Side-chain preferences of a nanobody designed against a polymerase beta nucleotidyltransferase domain

The surface covered by the nanobody consisted mainly of one face of a helix near the target's N-terminus, together with the loop before it and a neighbouring strand. Alanines, leucines and charged residues lay side by side along this face. The target was a polymerase beta nucleotidyltransferase domain-containing protein from the Terrabacteria group. All structures and binding changes described here were predicted computationally, not observed in experiments.

Target sequence: MNTPITDPIQARRALLEAELARYVELLREHYHPEQIILFGSLAEGKIHEWSDIDLLIVKDTDQRYLDRIREVLLLLHPRLGVDIVVYTPREFATMKESNLMVQEEIIAKGKVLYERS

Starting nanobody sequence: QVQLVESGGGLVQAGGSLRLSCAASGFTGNTYIIAWFRRAPGKEREFVAAILALLSSTYYADSVKGRFTISRDHAKNTVSLQMNSLRPEDTAVYYCAAIEPGTPYLDRASSYDYWGQGTRVTVSA

Predicted starting complex, target first:
């Protein structure tokens, strides 16, 4: 007999974290970002049944913002709800200084999942 | 190439403790998932516990929660299963399993690509 994870919150967290691991692998292998940062409820450990994955990706690119999002979504083929933000290193540096959401949600509460050495 | 080797199985009385180890090699990065499954005679493999390297998160089957602890020793590339308050129904062959790419179903044996040979645990009444 299988003994699955039956707590709905733990089951949701397991699904999100497995999906997140898949994204990190795909991004490392095929997109080659400078950083991948998890933020939002999964980073804070405050999971509920409808929680999503929130990712900030730092990528040195000349693409327009919406084209970055399209490229990433086409790569990831998300199976769960995901919010993707893609900044260049210069944009991210500026946002760290001037954007309250970035300061409070990403810098203060986020988790760096990958950083290029 | 990913390789998994279990150790630490044996005979133990009910109420006792045992620590299993899984020597794991060949992983790249921090996205891998390692789990323990077990198979009692005449039964299918069932999920016991998993550890996700990315966030160091752990997950347990309801039947072992509070009694078993999965942990990882970075220095030795091993994953351990500490089993306390053992019961006769914990008797099984215990398998270490792994995947590198993520999967949405950590508690299903079919999600895992790599398997060890197993180590036998017998819990006597």
């Amino acid at each position: 007999m299988n003994t699955p994870i039956t707590d709905p919150i733990q089951a949701r967290r397991a699904l999100l974290e497995a999906e997140l691991a898949r994204y990190v692998e795909l991004l490392r292998e095929h997109y080659h970002p400078e950083q991948i940062i998890l933020f939002g409820s999964l980073a804070e450990g405050k999971i509920h049944e409808w929680s999503d994955i929130d990712l900030l990706i730092v990528k040195d690119t000349d693409q327009r913002y919406l084209d970055r999002i399209r490229e990433v979504l086409l790569l990831l083929h998300p199976r769960l709800g995901v919010d993707i933000v893609v900044y260049t290193p210069r944009e991210f540096a500026t946002m760290k200084e001037s954007n309250l959401m970035v300061q409070e949600e990403i810098i203060a509460k986020g988790k760096v999942l990958y950083e290029r050495s | 190439q990913v390789q998994l080797v279990e150790s630490g199985g044996g005979l133990v009385q009910a109420g006792g403790s045992l620590r299993l180890s899984c020597a794991a090699s060949g992983f790249t990065g921090n996205t891998y998932i390692i789990a323990w499954f077990r198979r009692a005679p005449g039964k299918e493999r069932e999920f016991v516990a998993a550890i996700l390297a990315l966030l160091s998160s752990t997950y347990y089957a309801d039947s072992v929660k509070g009694r078993f602890t999965i942990s990882r020793d970075h220095a030795k590339n091993t994953v351990s299963l500490q089993m306390n308050s053992l019961r006769p129904e914990d008797t099984a062959v215990y398998y270490c399993a792994a995947i590198e790419p993520g999967t949405p179903y950590l508690d299903r044996a079919s999600s895992y690509d790599y398997w060890g040979q197993g180590t036998r645990v017998t819990v006597s009444a």

Numbering runs sequentially along each chain and follows no antibody scheme. Initially, the nanobody's CDR1 loop lay against target Val24 and Glu25, CDR2 gathered around target Glu17, and CDR3 extended from the helix to target Pro4 and Ile5. Each variant was made from, and compared with, the best nanobody up to that point, termed the parent sequence.

The predicted affinity of the leucine 54 to valine variant came out behind that of the parent sequence. In CDR2, Leu54 had rested against target Leu20, Ala21 and Leu113. The variant could not be placed reliably, but the shorter, beta-branched valine may have fitted this hydrophobic patch less well.

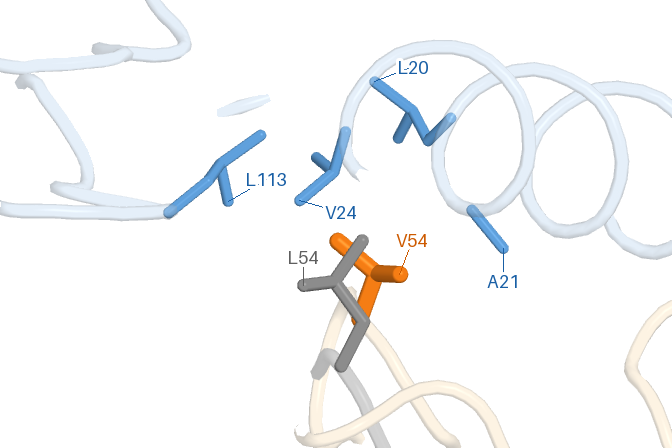
Leucine 54 to valine beside target Leu20, Ala21, Val24 and Leu113, with the old side chain gray, the new one orange and target residues blue. Only one of the repeated predictions is pictured each time, with dashes for its possible hydrogen bonds; the text counts only contacts that most of the models share.

In the variant combining leucine 55 to aspartate with leucine 106 to histidine, the modelled interaction was weakened. Leu55 had contacted target Glu17, and Leu106, in CDR3, target Ala14. No dependable binding arrangement emerged. Aspartate may have repelled the glutamate, although either loss of a nonpolar side chain could have been responsible.

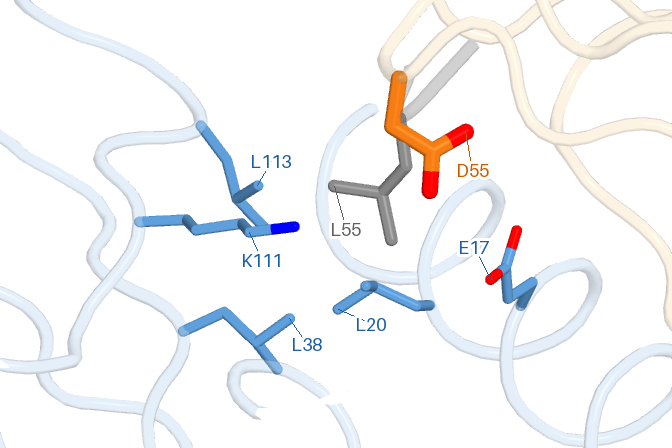
Leucine 55 to aspartate, overlaid on the parent pose, with target Glu17, Leu20, Leu38, Lys111 and Leu113.

With proline 104 changed to asparagine, predicted binding stayed about level. This CDR3 proline had only grazed target Leu15, Ala18 and Arg79, and asparagine still brushed the first two, suggesting that little depended on this side chain.

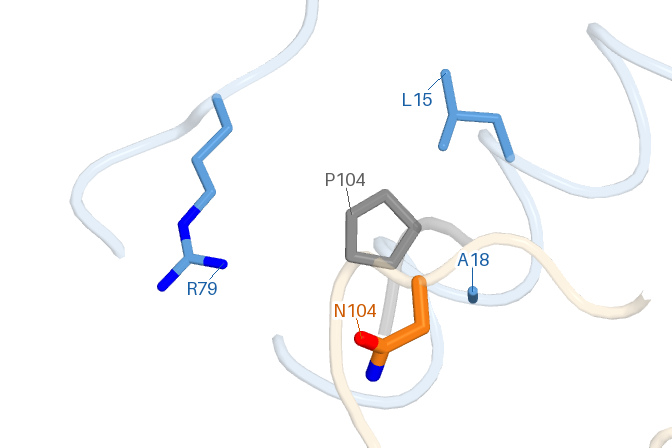
Proline 104 to asparagine near target Leu15, Ala18 and Arg79.

The computed affinity of the glycine 102 to aspartate variant fell short of the parent's. Gly102, in CDR3, had skimmed target Ala18, Ala21 and Arg22. Although that arginine offered an opposite charge, the variant's placement was uncertain. The loop may have needed glycine's small size or backbone freedom.

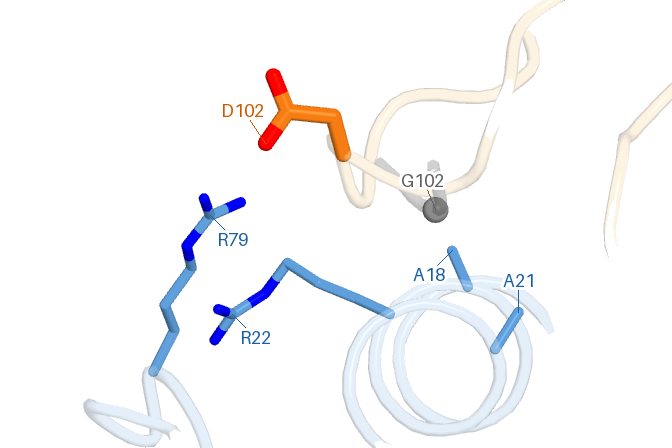
Glycine 102 to aspartate near target Ala18, Ala21, Arg22 and Arg79.

In the leucine 52 to threonine variant, the predicted interaction was strengthened. Leucine had merely leaned on target Glu17, whereas threonine kept that contact and added a hydrogen bond, its hydroxyl plausibly suiting a carboxylate better. Elsewhere, binder Leu55, Ser57 and Pro104 gained contacts with target Leu42, Arg13 and Ala14, respectively. Binder Thr31 lost its contact with target Val24 and its hydrogen bond to Glu25, and binder Leu54 left target Leu113. This variant became the parent sequence.

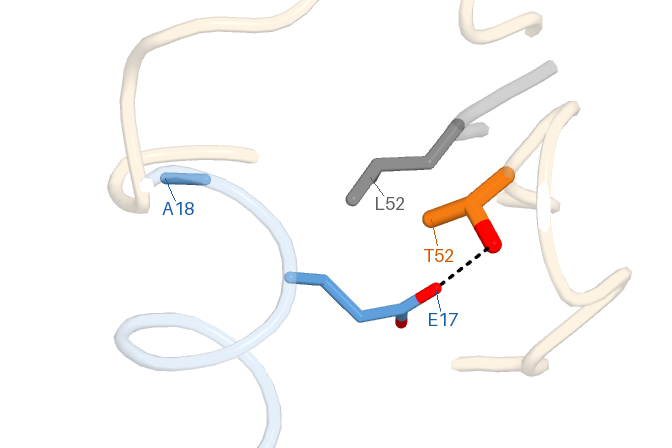
Leucine 52 to threonine beside target Glu17 and Ala18.

With threonine 52 to arginine and threonine 58 to tryptophan in place, predicted binding fell sharply. Thr52 had hydrogen-bonded to target Glu17, and the backbone of Thr58 to target Arg13. No convincing complex was obtained. Arginine may have been too long despite its complementary charge, but its effect could not be separated from the tryptophan's.

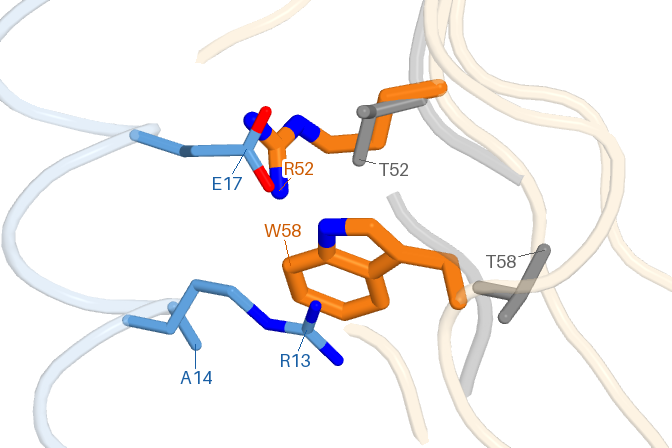
Threonine 52 to arginine and threonine 58 to tryptophan, overlaid on the parent pose, with target Arg13, Ala14 and Glu17.

The expected affinity of the threonine 58 to methionine variant came out roughly even with the parent's. The hydrogen bond to target Arg13 came from the binder's backbone and survived the exchange, which probably explained the tolerance. Threonine was retained.

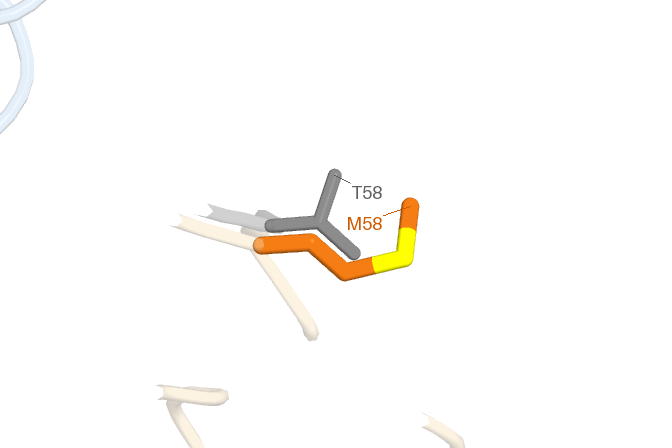
Threonine 58 to methionine, with no target residue near enough to be drawn.

In the leucine 55 to phenylalanine variant, the modelled interaction was greatly weakened. Leu55 had nestled among target Glu17, Leu38 and Leu42, where helix met strand. The variant lacked a trustworthy pose, perhaps because a rigid ring did not fit the space that leucine occupied.

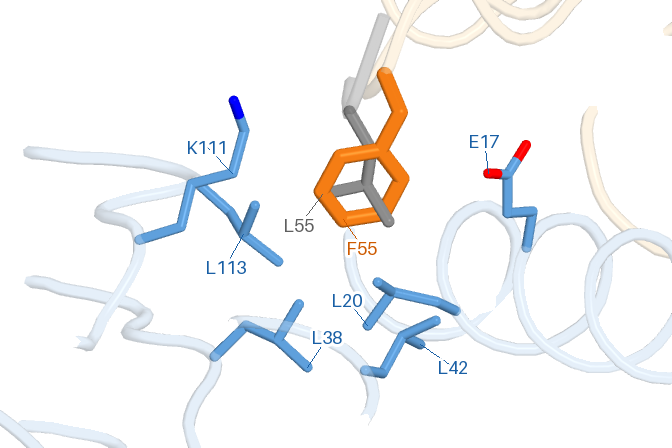
Leucine 55 to phenylalanine among target Glu17, Leu20, Leu38, Leu42, Lys111 and Leu113.

With leucine 54 changed to arginine, computed binding fell. The nanobody adopted a different pose, in which this residue left target Leu20 and Ala21, lay against target Phe39 and Gly40, and formed a salt bridge with the target's Asp54. The ion pair apparently did not compensate for abandoning the hydrophobic site.

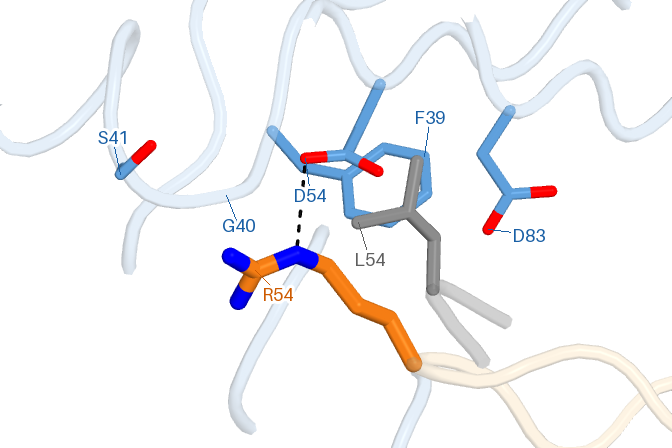
Leucine 54 to arginine, with the parent overlaid on the new pose, near target Phe39, Gly40 and Asp54.

The predicted affinity of the leucine 54 to histidine variant came out far behind the parent's. No well-defined complex replaced the one in which leucine had covered target Leu20 and Ala21. Taken with valine and arginine, the flat, polar imidazole suggested that both leucine's shape and its hydrophobicity mattered.

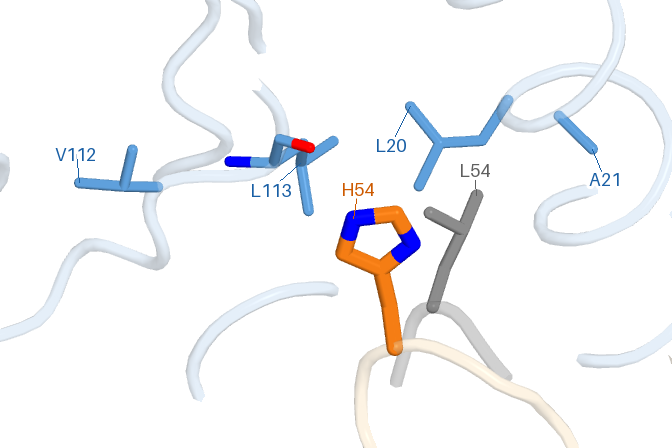
Leucine 54 to histidine, overlaid on the parent pose, with target Leu20, Ala21, Val112 and Leu113.

In the aspartate 107 to leucine variant, the computed interaction was essentially preserved. This CDR3 position kept its contact with target Ile5 and exchanged Pro4 for Thr3, so the target's N-terminal loop seemed not to require a charged partner. Binder Thr31 regained its hydrogen bond to target Glu25, while CDR2 lost contacts with target Arg13. The mutation was not carried forward.

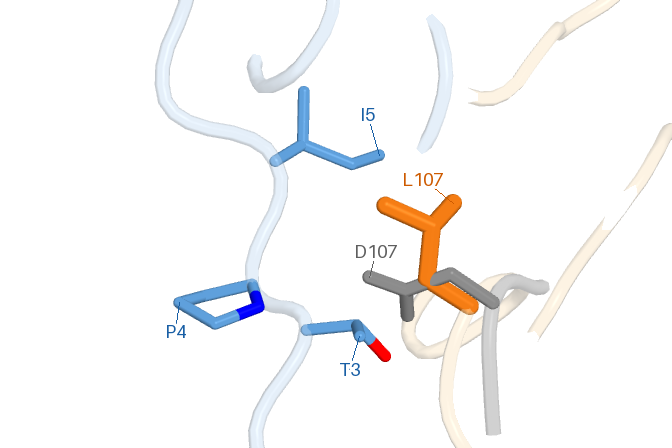
Aspartate 107 to leucine beside target Thr3, Pro4 and Ile5.

With serine 57 changed to glycine, predicted binding declined. Serine had touched target Arg13 and hydrogen-bonded to Glu17, whereas glycine only brushed the arginine. The nanobody shifted, and the backbones of its Ala53 and Leu54 bonded to target Glu17 instead, seemingly without making up for the missing hydroxyl.

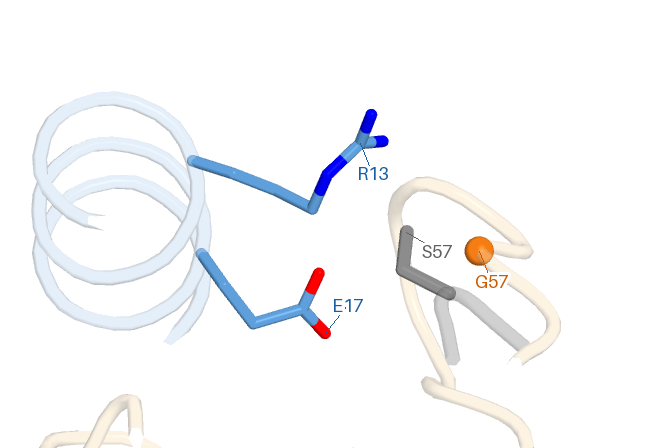
Serine 57 to glycine beside target Arg13 and Glu17.

The modelled affinity of the leucine 55 to tyrosine variant trailed the parent's by a wide margin. Leucine's contacts with target Glu17, Leu38 and Leu42 had no reliably modelled counterpart. As with phenylalanine, aromatic bulk was a likely cause, and the added hydroxyl offered no evident remedy.

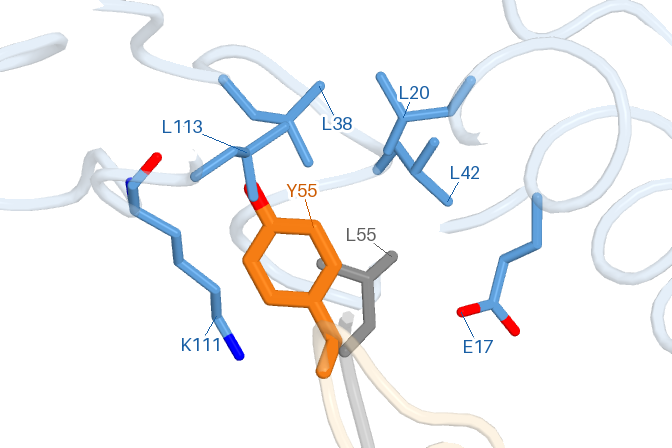
Leucine 55 to tyrosine, overlaid on the parent pose, with target Glu17, Leu20, Leu38 and Leu42.

In the tyrosine 59 to asparagine variant, the predicted interaction was weakened. This CDR2 tyrosine had lain across target Arg13 and Ala14, hydrogen-bonding to Arg13, Glu17 and the Ala14 backbone. Asparagine, though also polar, was presumably too short and made no lasting contact. The pose shifted, and binder Ser57 lost its bond to target Glu17.

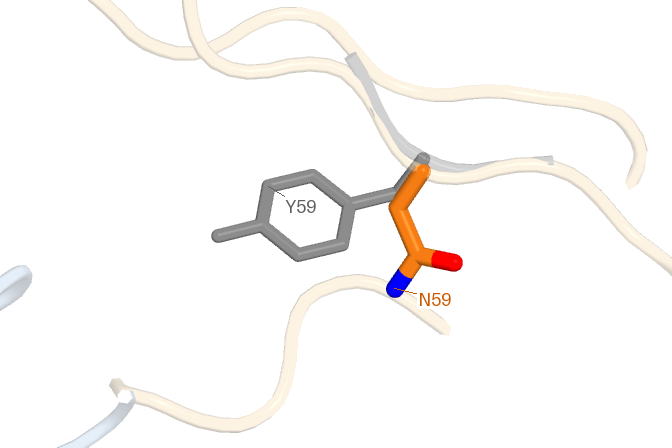
Tyrosine 59 to asparagine, with the parent overlaid on the new pose and no target residue near enough to be drawn.

With leucine 106 changed to proline, predicted binding rose markedly. Leu106 had no persistent target contact in this parent, whereas proline settled against target Ile5 and Ala14. Its compact ring may both have fitted between loop and helix and have stiffened CDR3. In CDR1, Asn30 gained a hydrogen bond to the backbone of target Leu113 and Thr31 met target Ala21 and Val24, although CDR2 lost contacts with target Arg13. Pro106 joined Thr52 in the parent sequence.

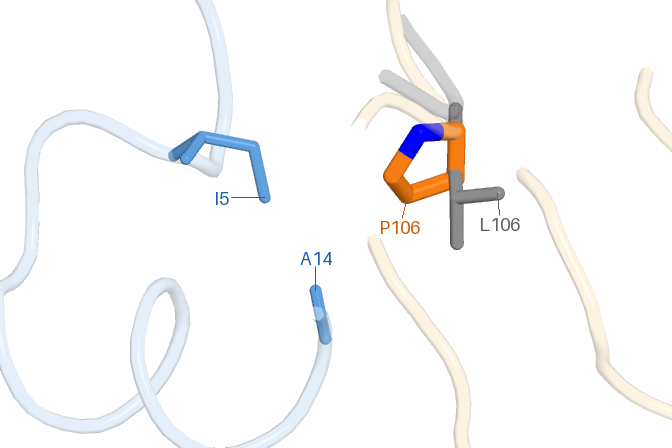
Leucine 106 to proline beside target Ile5 and Ala14.

The computed affinity of the variant pairing serine 57 to arginine with threonine 103 to serine came out far behind the parent's. Ser57 had hydrogen-bonded to target Glu17, while Thr103, in CDR3, had scarcely reached target Ala14 and Ala18. The variant's binding geometry remained unresolved. Replacing a small hydroxyl with bulky arginine seemed the likelier cause, but neither mutation was examined alone.

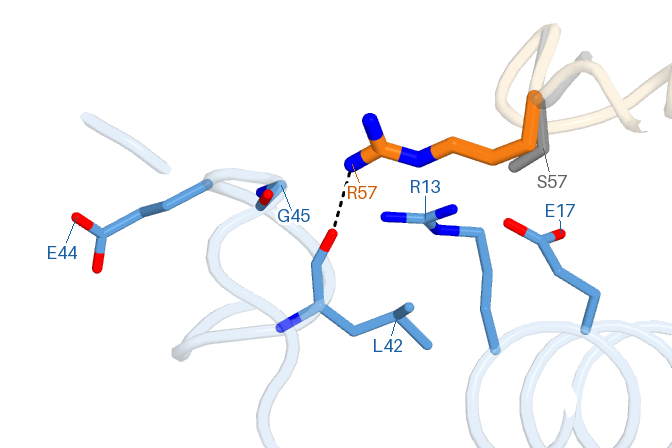
Serine 57 to arginine near target Arg13, Glu17, Leu42, Glu44 and Gly45.

In the variant carrying serine 56 to aspartate and proline 101 to leucine, the modelled interaction was strengthened. Ser56 had made no consistent contact, and aspartate just reached target Lys111, possibly adding a weak electrostatic attraction. In CDR3, leucine kept proline's contact with target Glu25 and extended to Ala21, plausibly burying more nonpolar surface. Their contributions could not be separated, and both entered the parent sequence.

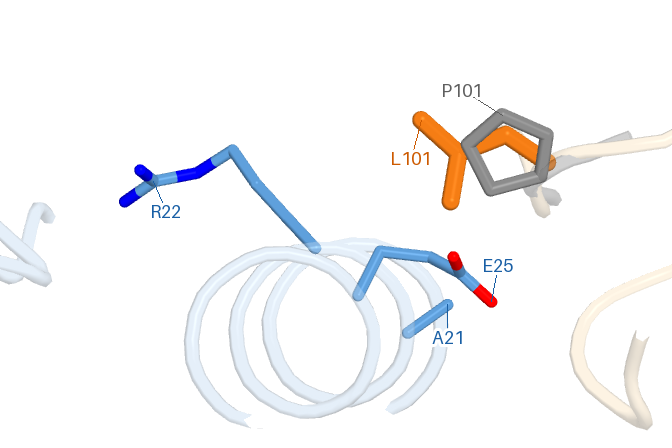
Proline 101 to leucine beside target Ala21, Arg22 and Glu25.

With leucine 55 to phenylalanine introduced into this new parent, predicted binding fell steeply. The ring retained leucine's contacts with target Glu17, Leu20, Leu38 and Lys111, but exchanged Leu42 for Leu113, and the residue's backbone no longer hydrogen-bonded to Glu17. Binder Thr31 also lost its packing against target Glu25. The site appeared to admit a ring only by disturbing the surrounding interface.

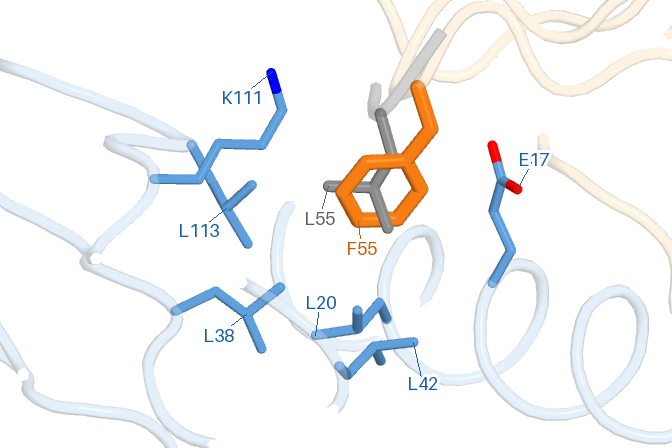
Leucine 55 to phenylalanine with target Glu17, Leu20, Leu38, Leu42, Lys111 and Leu113.

The best design overall carried leucine 52 to threonine, serine 56 to aspartate, proline 101 to leucine and leucine 106 to proline. It was predicted to bind far better than the starting nanobody, through a confidently modelled interface.

Final nanobody sequence: QVQLVESGGGLVQAGGSLRLSCAASGFTGNTYIIAWFRRAPGKEREFVAAITALLDSTYYADSVKGRFTISRDHAKNTVSLQMNSLRPEDTAVYYCAAIELGTPYPDRASSYDYWGQGTRVTVSA

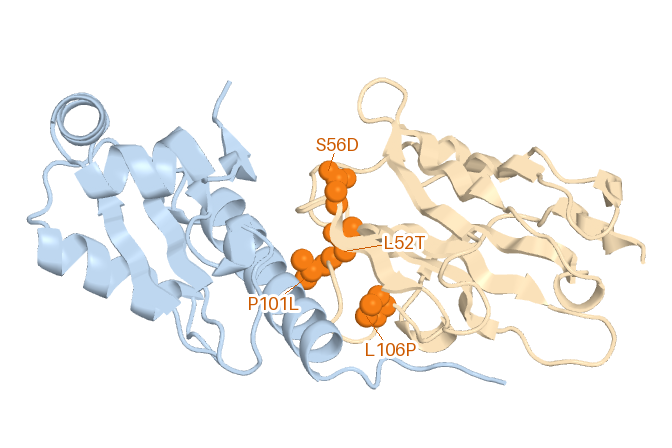
The final complex, with the target pale blue, the nanobody pale orange and side chains differing from the start shown as orange spheres.

Overall, the predictions favoured a binder that surrounded target Glu17 with small hydroxyl side chains at positions 52 and 57, and that laid a tyrosine at 59 across target Arg13 and Ala14. They favoured leucine at 54, against target Leu20 and Ala21, and at 55, reaching toward target Leu38 and Leu42. In CDR3, they preferred proline at 106, against target Ile5 and Ala14, while leucine at 101 was supported only in combination with aspartate at 56. Binder positions 58, 104 and 107 tolerated the single substitutions examined. The changes they disfavoured were aromatic rings at 55, shorter or polar replacements at 54, truncation at 57 or 59, and aspartate at 102. Arginine beside target Glu17 also fared poorly, though only paired mutations tested it, which suggested that closely fitted hydrogen bonds served this surface better than opposite charge alone.